# Editing a minibinder against an anti-sigma factor antagonist

The starting design is a 90-residue minibinder that lays its first strand alongside a strand of its target, an anti-sigma factor antagonist from Acidobacteriota. All structures and binding effects here come from computation rather than experiment.

Target: MSPRREKRNTVALEITLREQGDVTILDLNGRATIGLGNDLLNAKLRQVVDSGAKKLLINLAGMTQIDSSGISSVVRTFVTMERSNGSLKLLSPLGRVKEVLAVTRLLAAIPTFEDEAKALASFR

Starting binder: MSEEERETEGMELLEEARVVVPKDGKKYVLAPRIFRKPDGSLKAITRVNVYDAETGELLNSVKAAEGESPEDIDFNDEFYEKIIKAEEEQ

Co-folded model of the target and the binder:
């Protein structure tokens, strides 16, 4: 018997906030594409900057897709952090997300790590 | 039936997202959602559920923001502080 198709109750993007010492970590799960996912990502990044965070690590391991709007949000946040003597770094971009970041040359511009412990150590 | 189910009865959920903030033995889950009303217009609701981080029990559920567009969805540190303060005063 085939499962009956039901209305999807799927979260487009889930953001989990963590802190390790003075490093703010955002664990992103899902998609940052047109719609609520991009709005949520942009609003949360702005909130972190406005709260005075100086060390921001974006964990991309659970992110399956990011479009130009999501990329713009990350780039804008990176620039804003640098201007305020803070820093933004990336953790574990995979698959399609990694390809997009490489093509846009962001992996060369923003410090990117595959290991959380090394990423955290880099902020010292 | 949850309060949100009553409040959104007859509406269609179009989009949702989630922010999870573990803090001081609790887990704050913000759920911004966009609904379509029966008349075709939109409703944006952000609700916060507060869970005991150890047991997973739902401790509180409050409506934190409401509006007619996605731009009315707001969640920030000031918002969290209001939720925390309201819990302490109960």
């Amino acid at each position: 018997m085939s499962p009956r198709r039901e209305k999807r109750n799927t979260v487009a993007l889930e953001i989990t906030l963590r802190e390790q010492g003075d490093v703010t970590i955002l664990d992103l799960n899902g998609r940052a594409t047109i719609g609520l996912g991009n709005d949520l990502l942009n609003a949360k990044l702005r909130q972190v900057v406005d709260s005075g965070a100086k060390k921001l690590l974006i964990n991309l391991a659970g992110m399956t897709q990011i479009d130009s709007s999501g990329i713009s949000s990350v780039v804008r946040t990176f620039v804003t952090m640098e201007r305020s003597n803070g820093s933004l770094k990336l953790l574990s971009p995979l698959g399609r997300v990694k390809e997009v970041l490489a093509v846009t040359r962001l992996l060369a511009a923003i410090p990117t790590f595959e290991d959380e412990a090394k990423a955290l150590a880099s902020f010292r | 039936m949850s309060e949100e189910e009553r409040e959104t009865e007859g509406m269609e959920l179009l989009e949702e997202a989630r922010v999870v903030v573990p803090k001081d033995g609790k887990k704050y889950v913000l759920a911004p959602r966009i609904f379509r009303k029966p008349d075709g217009s939109l409703k944006a609701i952000t609700r916060v559920n507060v869970y005991d981080a150890e047991t997973g029990e739902l401790l509180n559920s409050v409506k934190a923001a409401e509006g007619e567009s996605p731009e009315d969805i707001d969640f920030n540190d000031e918002f969290y502080e209001k939720i925390i303060k309201a819990e302490e005063e109960q």

Binder Glu16, Arg18 and Val20 form backbone hydrogen bonds along the target stretch from Ala12 to Leu17. Binder Ala17, Val19, Pro32 and Phe75 rest against a neighbouring target helix bearing Leu36, Leu40, Ala43 and Lys44. Each round edits the current lead, initially this design, and is compared with it.

## Round 1: serine 69 to threonine

What does an extra methyl group do in this binder loop?

Prediction: The variant is far less likely to bind, by the model, and finds no reliable placement. Ser69 has no lasting contact with the target, so the contacts leave this unexplained.

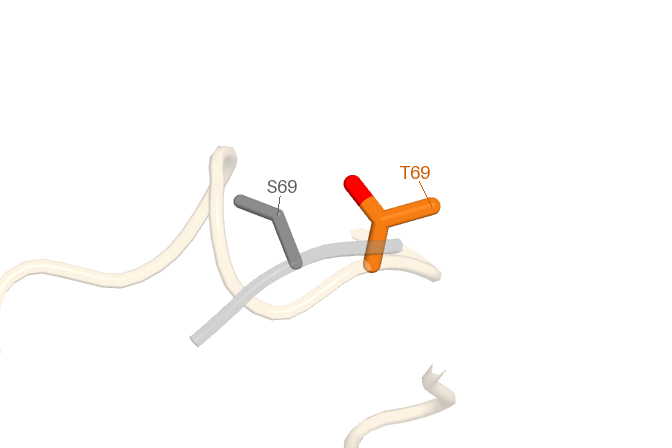
Serine 69 to threonine, with the old side chain gray and the new orange; target residues, blue in these close-ups, are too distant to appear. Dashes in these pictures mark polar contacts in a single prediction; the text follows the consensus of the predictions, so the two can differ.

## Round 2: alanine 17 to arginine

How does a long, charged side chain fare in the first strand?

Prediction: Binding is expected to be much weaker. Ala17 nestles against target Leu36 and Leu40, whereas the arginine variant has no convincing pose. This greasy spot probably lacks room for arginine and offers its charge no partner.

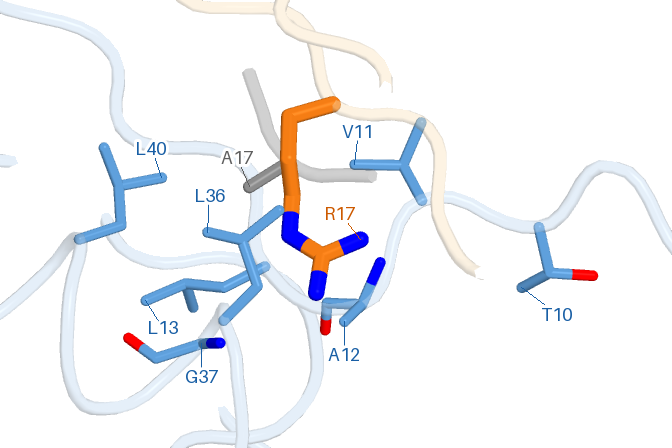
Alanine 17 to arginine, near target Leu13, Leu36 and Leu40.

## Round 3: valine 19 to phenylalanine

What about an aromatic ring further along that strand?

Prediction: This design is predicted to bind much more tightly and becomes the current lead. Val19 touches target Leu40 and Lys44; Phe19 keeps those and also reaches Ile15 and Leu17, apparently filling hydrophobic space between the target's strand and helix.

The binder shifts too. Its Pro22 meets target Thr16, and its Glu71 and Ile73 gain backbone hydrogen bonds to Gln47 and Lys44, while its Phe75 and Asp77 lose packing against the helix.

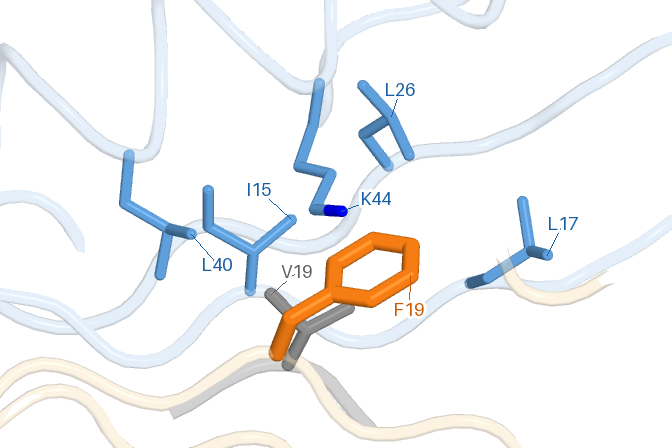
Valine 19 to phenylalanine, among target Ile15, Leu17, Leu26, Leu40 and Lys44.

## Round 4: isoleucine 34 to valine

What follows from trimming a carbon off this second-strand residue?

Prediction: The model makes binding far less likely. Ile34 leans on target Leu36, which the shorter valine only grazes. The binder moves, losing links from its Glu16, Val21 and Glu71 to target Thr10, Leu17 and Gln47, respectively.

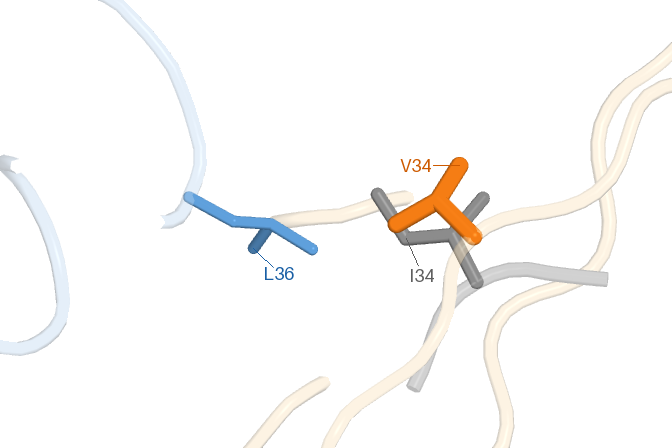
Isoleucine 34 to valine, beside target Leu36.

## Round 5: alanine 17 to lysine

How does lysine, slimmer than arginine, do here?

Prediction: It is predicted to bind far more weakly than the current lead. No dependable pose replaces alanine's fit against target Leu36 and Leu40. Both replacements are long and positive, so size, charge or both could be responsible.

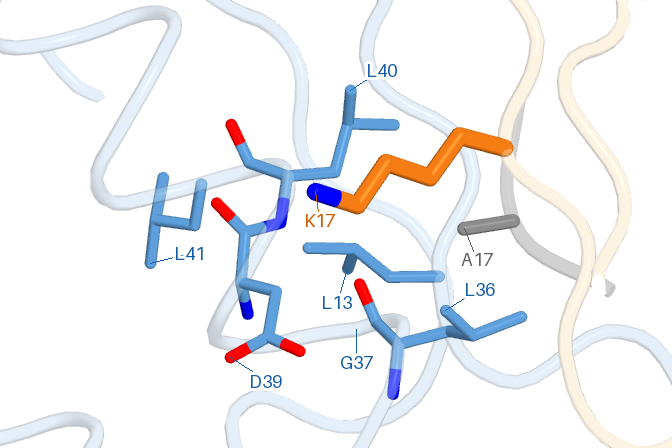
Alanine 17 to lysine, near target Leu36, Asp39 and Leu40.

## Round 6: glutamate 16 to asparagine

What if this first-strand residue becomes shorter and neutral?

Prediction: Modelled binding weakens sharply, leaving no settled pose. Glu16 pairs its backbone with target Thr10 and Ala12 and lies against Val11. Asparagine could in principle make the same backbone bonds, so the side chain seems to matter.

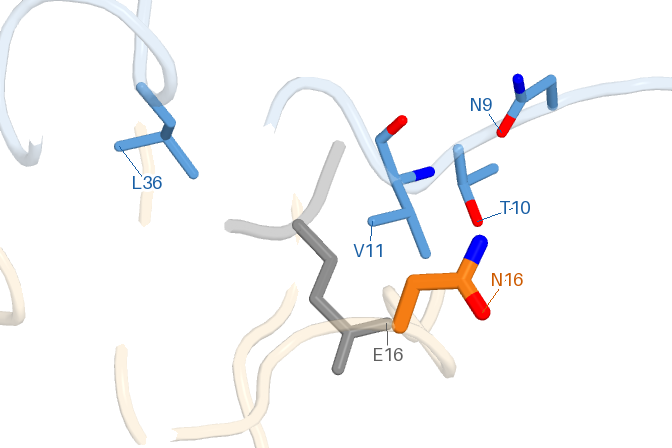
Glutamate 16 to asparagine, near target Thr10, Val11 and Leu36.

## Round 7: leucine 14 to lysine

What does a positive charge do early in the strand?

Prediction: By the model, the variant is much less likely to bind. Leu14 only brushes target Thr10, yet with lysine the binder has no trustworthy placement. Repulsion from nearby target Arg8 is possible, though the contacts do not establish it.

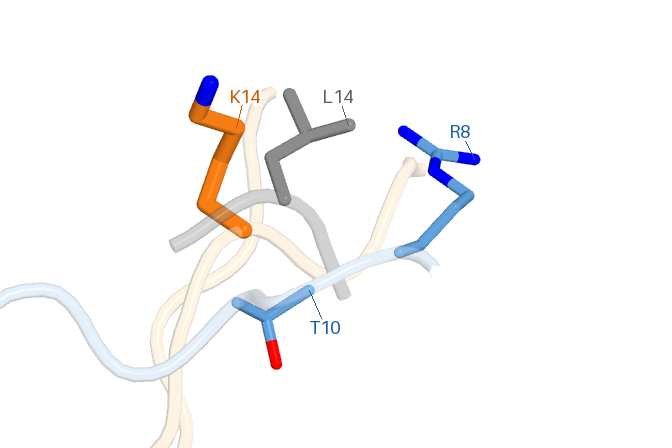
Leucine 14 to lysine, near target Arg8 and Thr10.

## Round 8: glutamate 16 to tyrosine

How does an aromatic residue fare at position 16?

Prediction: Far weaker binding is expected. Tyrosine generally suits strands, but no clear pose survives to preserve glutamate's contacts with target Thr10, Val11 and Ala12. Like asparagine, it removes a negative charge.

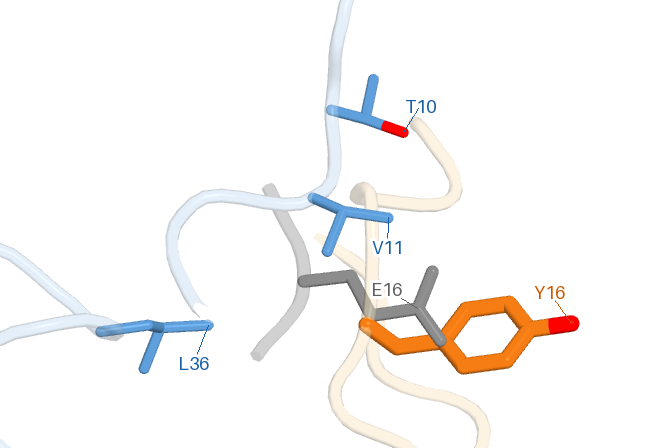
Glutamate 16 to tyrosine, near target Thr10, Val11 and Leu36.

## Round 9: phenylalanine 19 to tyrosine

What happens when this ring gains a hydroxyl?

Prediction: The design is predicted to bind much more weakly, with no reliable pose. Phe19 sits among target Ile15, Leu17, Leu40 and Lys44, largely hydrocarbon surroundings where a hydroxyl would probably be crowded or lack a hydrogen-bond partner.

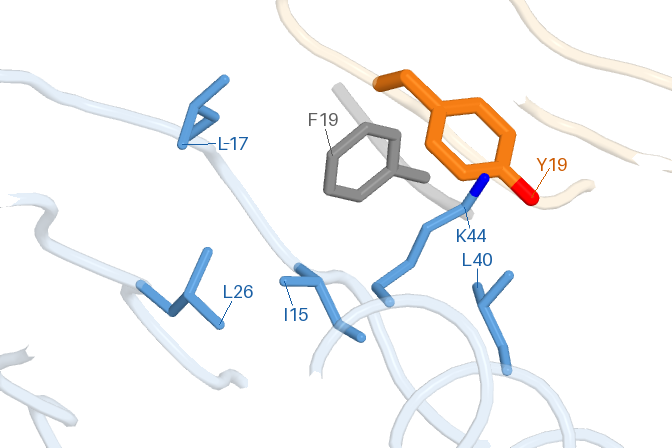
Phenylalanine 19 to tyrosine, among target Ile15, Leu17, Leu26, Leu40 and Lys44.

## Round 10: tyrosine 80 to phenylalanine

And when a ring in the binder's second helix loses its hydroxyl?

Prediction: Much tighter binding is predicted, making this the current lead. Neither residue keeps contact with the target, so the effect is presumably indirect, perhaps through the binder's own packing.

Binder Ile73 now rests on target Leu36, and binder Phe75 on Asp39 and Leu40. Phe19 leaves target Leu40, and the backbone hydrogen bonds gained in round 3 disappear.

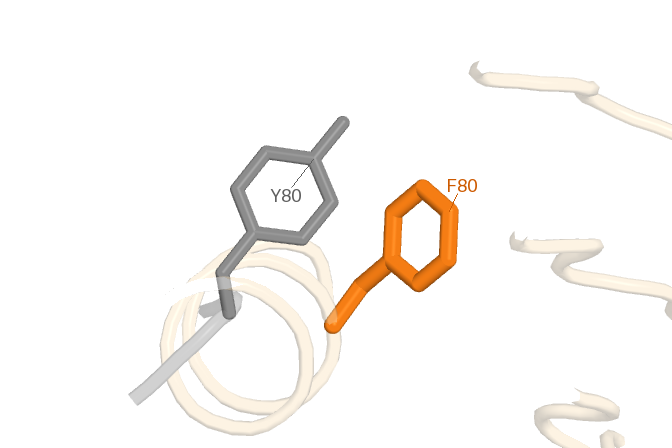
Tyrosine 80 to phenylalanine, with no target residue near enough to draw.

## Round 11: glutamate 16 to glutamine

What does an amide of nearly the same shape do?

Prediction: Binding becomes far less likely in the model. The pairing with target Thr10 and Ala12 gives way to an uncertain pose. Three neutral replacements now behave alike, suggesting that the charge matters, although Glu16 shows no salt bridge to the target.

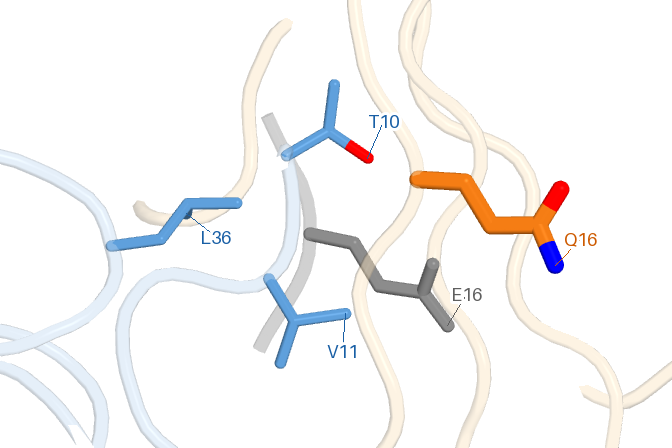
Glutamate 16 to glutamine, near target Thr10, Val11 and Leu36.

## Round 12: isoleucine 34 to alanine

How does the binder respond to just a methyl group here?

Prediction: It is expected to bind far more weakly and has no credible pose. Together with valine, this suggests that isoleucine's bulk is needed to reach target Leu36 or to support the binder's fold.

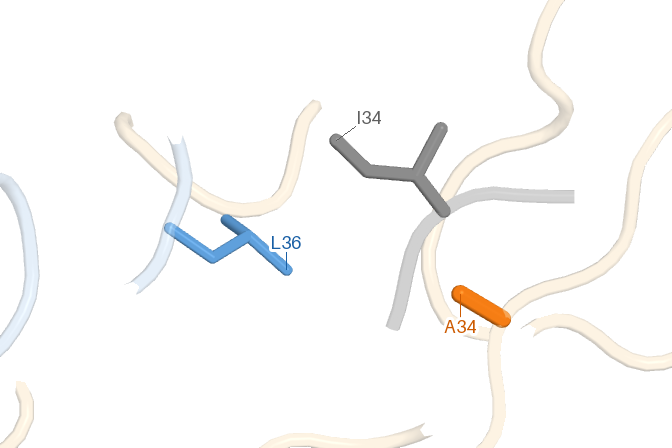
Isoleucine 34 to alanine, beside target Leu36.

## Round 13: valine 20 to tyrosine

What does a large, polar ring do within the paired strand?

Prediction: Computed binding is much weaker. Tyr20 retains valine's packing on target Glu14 and Thr16 and its backbone bonds with Ile15 and Leu17. It even adds a hydrogen bond to Glu14, while binder Phe19 regains Leu40, so the contacts do not account for the decline.

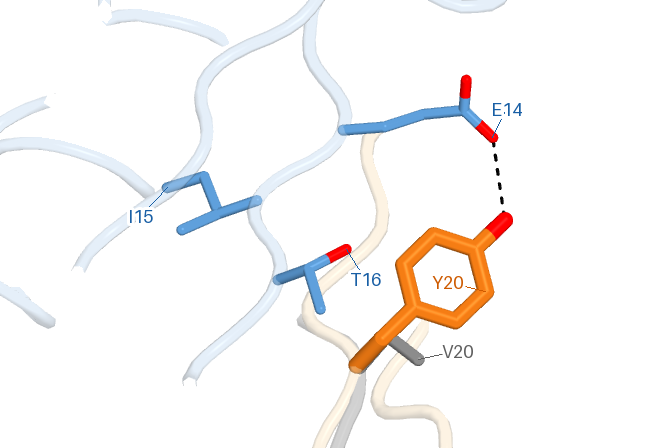
Valine 20 to tyrosine, beside target Glu14, Ile15 and Thr16.

## Round 14: proline 32 to glutamate

What if this second-strand proline becomes acidic?

Prediction: The variant is predicted to bind more weakly. Glu32 packs against target Leu36, which proline only skims, and binder Pro70 and Glu71 gain contacts with the helix. However, binder Ile73 loses Leu36 and Phe75 loses Asp39 and Leu40, plausibly a poor trade.

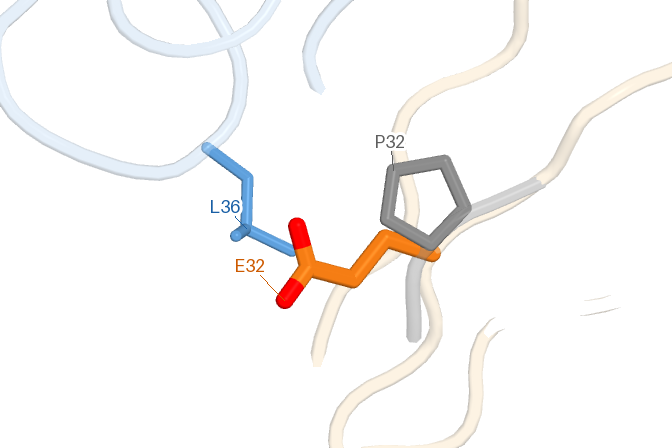
Proline 32 to glutamate, beside target Leu36.

## Round 15: phenylalanine 75 to tyrosine

What does a hydroxyl do on this loop's ring?

Prediction: Modelled binding is about the same, and the current lead stays. Tyr75 keeps the packing on target Asp39, Leu40 and Ala43 and adds a backbone hydrogen bond with Lys44, while binder Phe19 regains Leu40. This site may be more open to water than position 19.

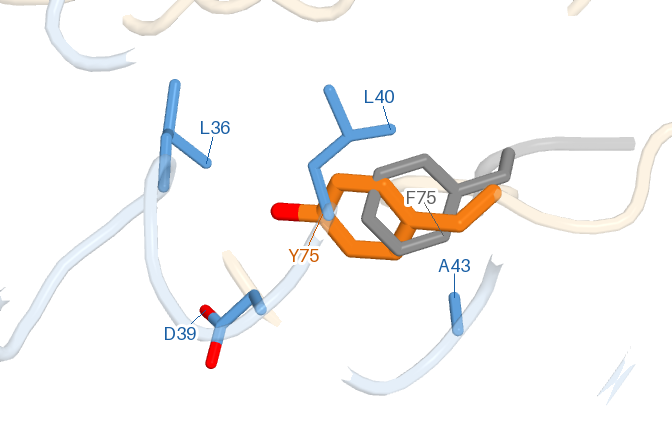
Phenylalanine 75 to tyrosine, near target Leu36, Asp39, Leu40 and Ala43.

## Round 16: proline 32 to tyrosine

How does an aromatic side chain fare in proline's place?

Prediction: Expected binding is essentially unchanged, so the edit is not kept. Tyr32 trades proline's faint touch on target Leu36 for packing on Leu40, and binder Phe75 gains a backbone hydrogen bond with Gln47. Binder Glu15, Ile73 and Asp77 lose packing on target Ala12, Leu36 and Gln47, perhaps cancelling those gains.

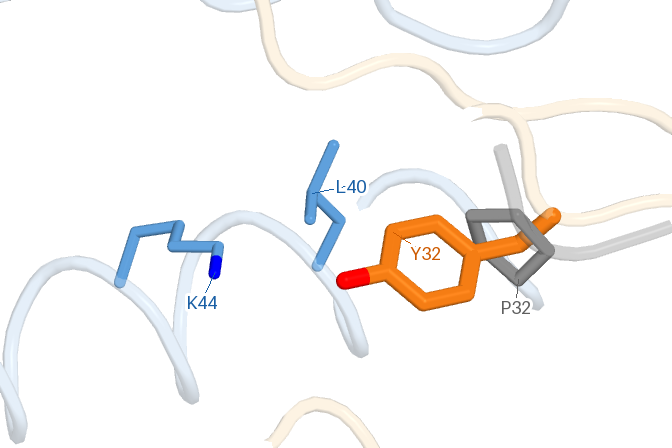
Proline 32 to tyrosine, near target Leu40 and Lys44.

## Round 17: glutamate 81 to proline

What does proline do in the second helix?

Prediction: The model rates binding far less likely and finds no firm pose. Glu81 hardly reaches target Gln47, so the likelier cause is structural: proline lacks the backbone amide hydrogen a helix relies on.

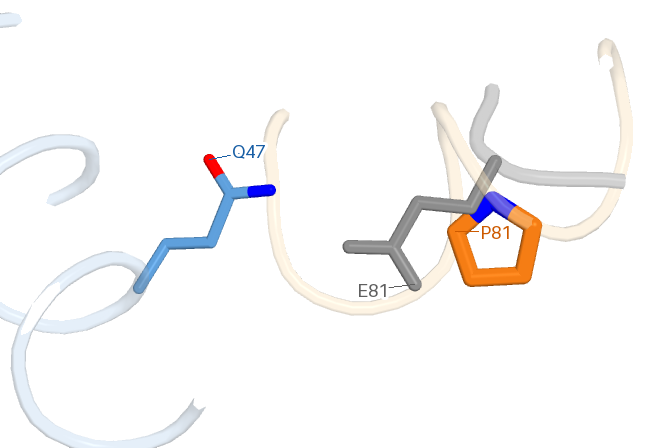
Glutamate 81 to proline, near target Gln47.

## The overall best design

The round 10 design carries valine 19 to phenylalanine and tyrosine 80 to phenylalanine. It is predicted to bind much more tightly than the start, with a confidently modelled interface.

Final binder: MSEEERETEGMELLEEARFVVPKDGKKYVLAPRIFRKPDGSLKAITRVNVYDAETGELLNSVKAAEGESPEDIDFNDEFFEKIIKAEEEQ

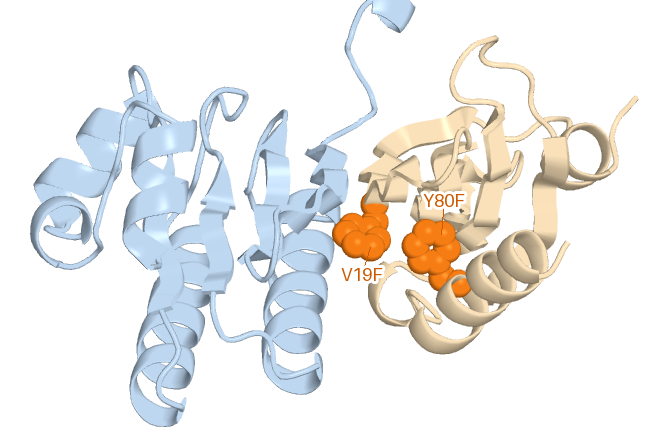
The final complex, target pale blue and binder pale orange, with edited Phe19 and Phe80 as orange spheres.

## What this target wants

The predictions favor a binder strand whose Glu16, Arg18 and Val20 pair with the target backbone from Thr10 to Leu17, with Arg18 forming a salt bridge to target Glu14. They favor small Ala17 against target Leu36 and Leu40, and nonpolar Phe19 against Ile15, Leu17 and Lys44.

Along the target helix, they favor binder Ile34 and Ile73 on Leu36, phenylalanine or tyrosine at 75 over Leu40, and Asp77 opposite Lys44. Away from the interface, they prefer phenylalanine to tyrosine at 80 and serine to threonine at 69.

In the binder, they argue against long positive residues at 14 or 17, neutral replacements at 16, tyrosine at 19 or 20, glutamate at 32, smaller residues at 34 and proline at 81. An added hydrogen bond alone does not ensure tighter predicted binding.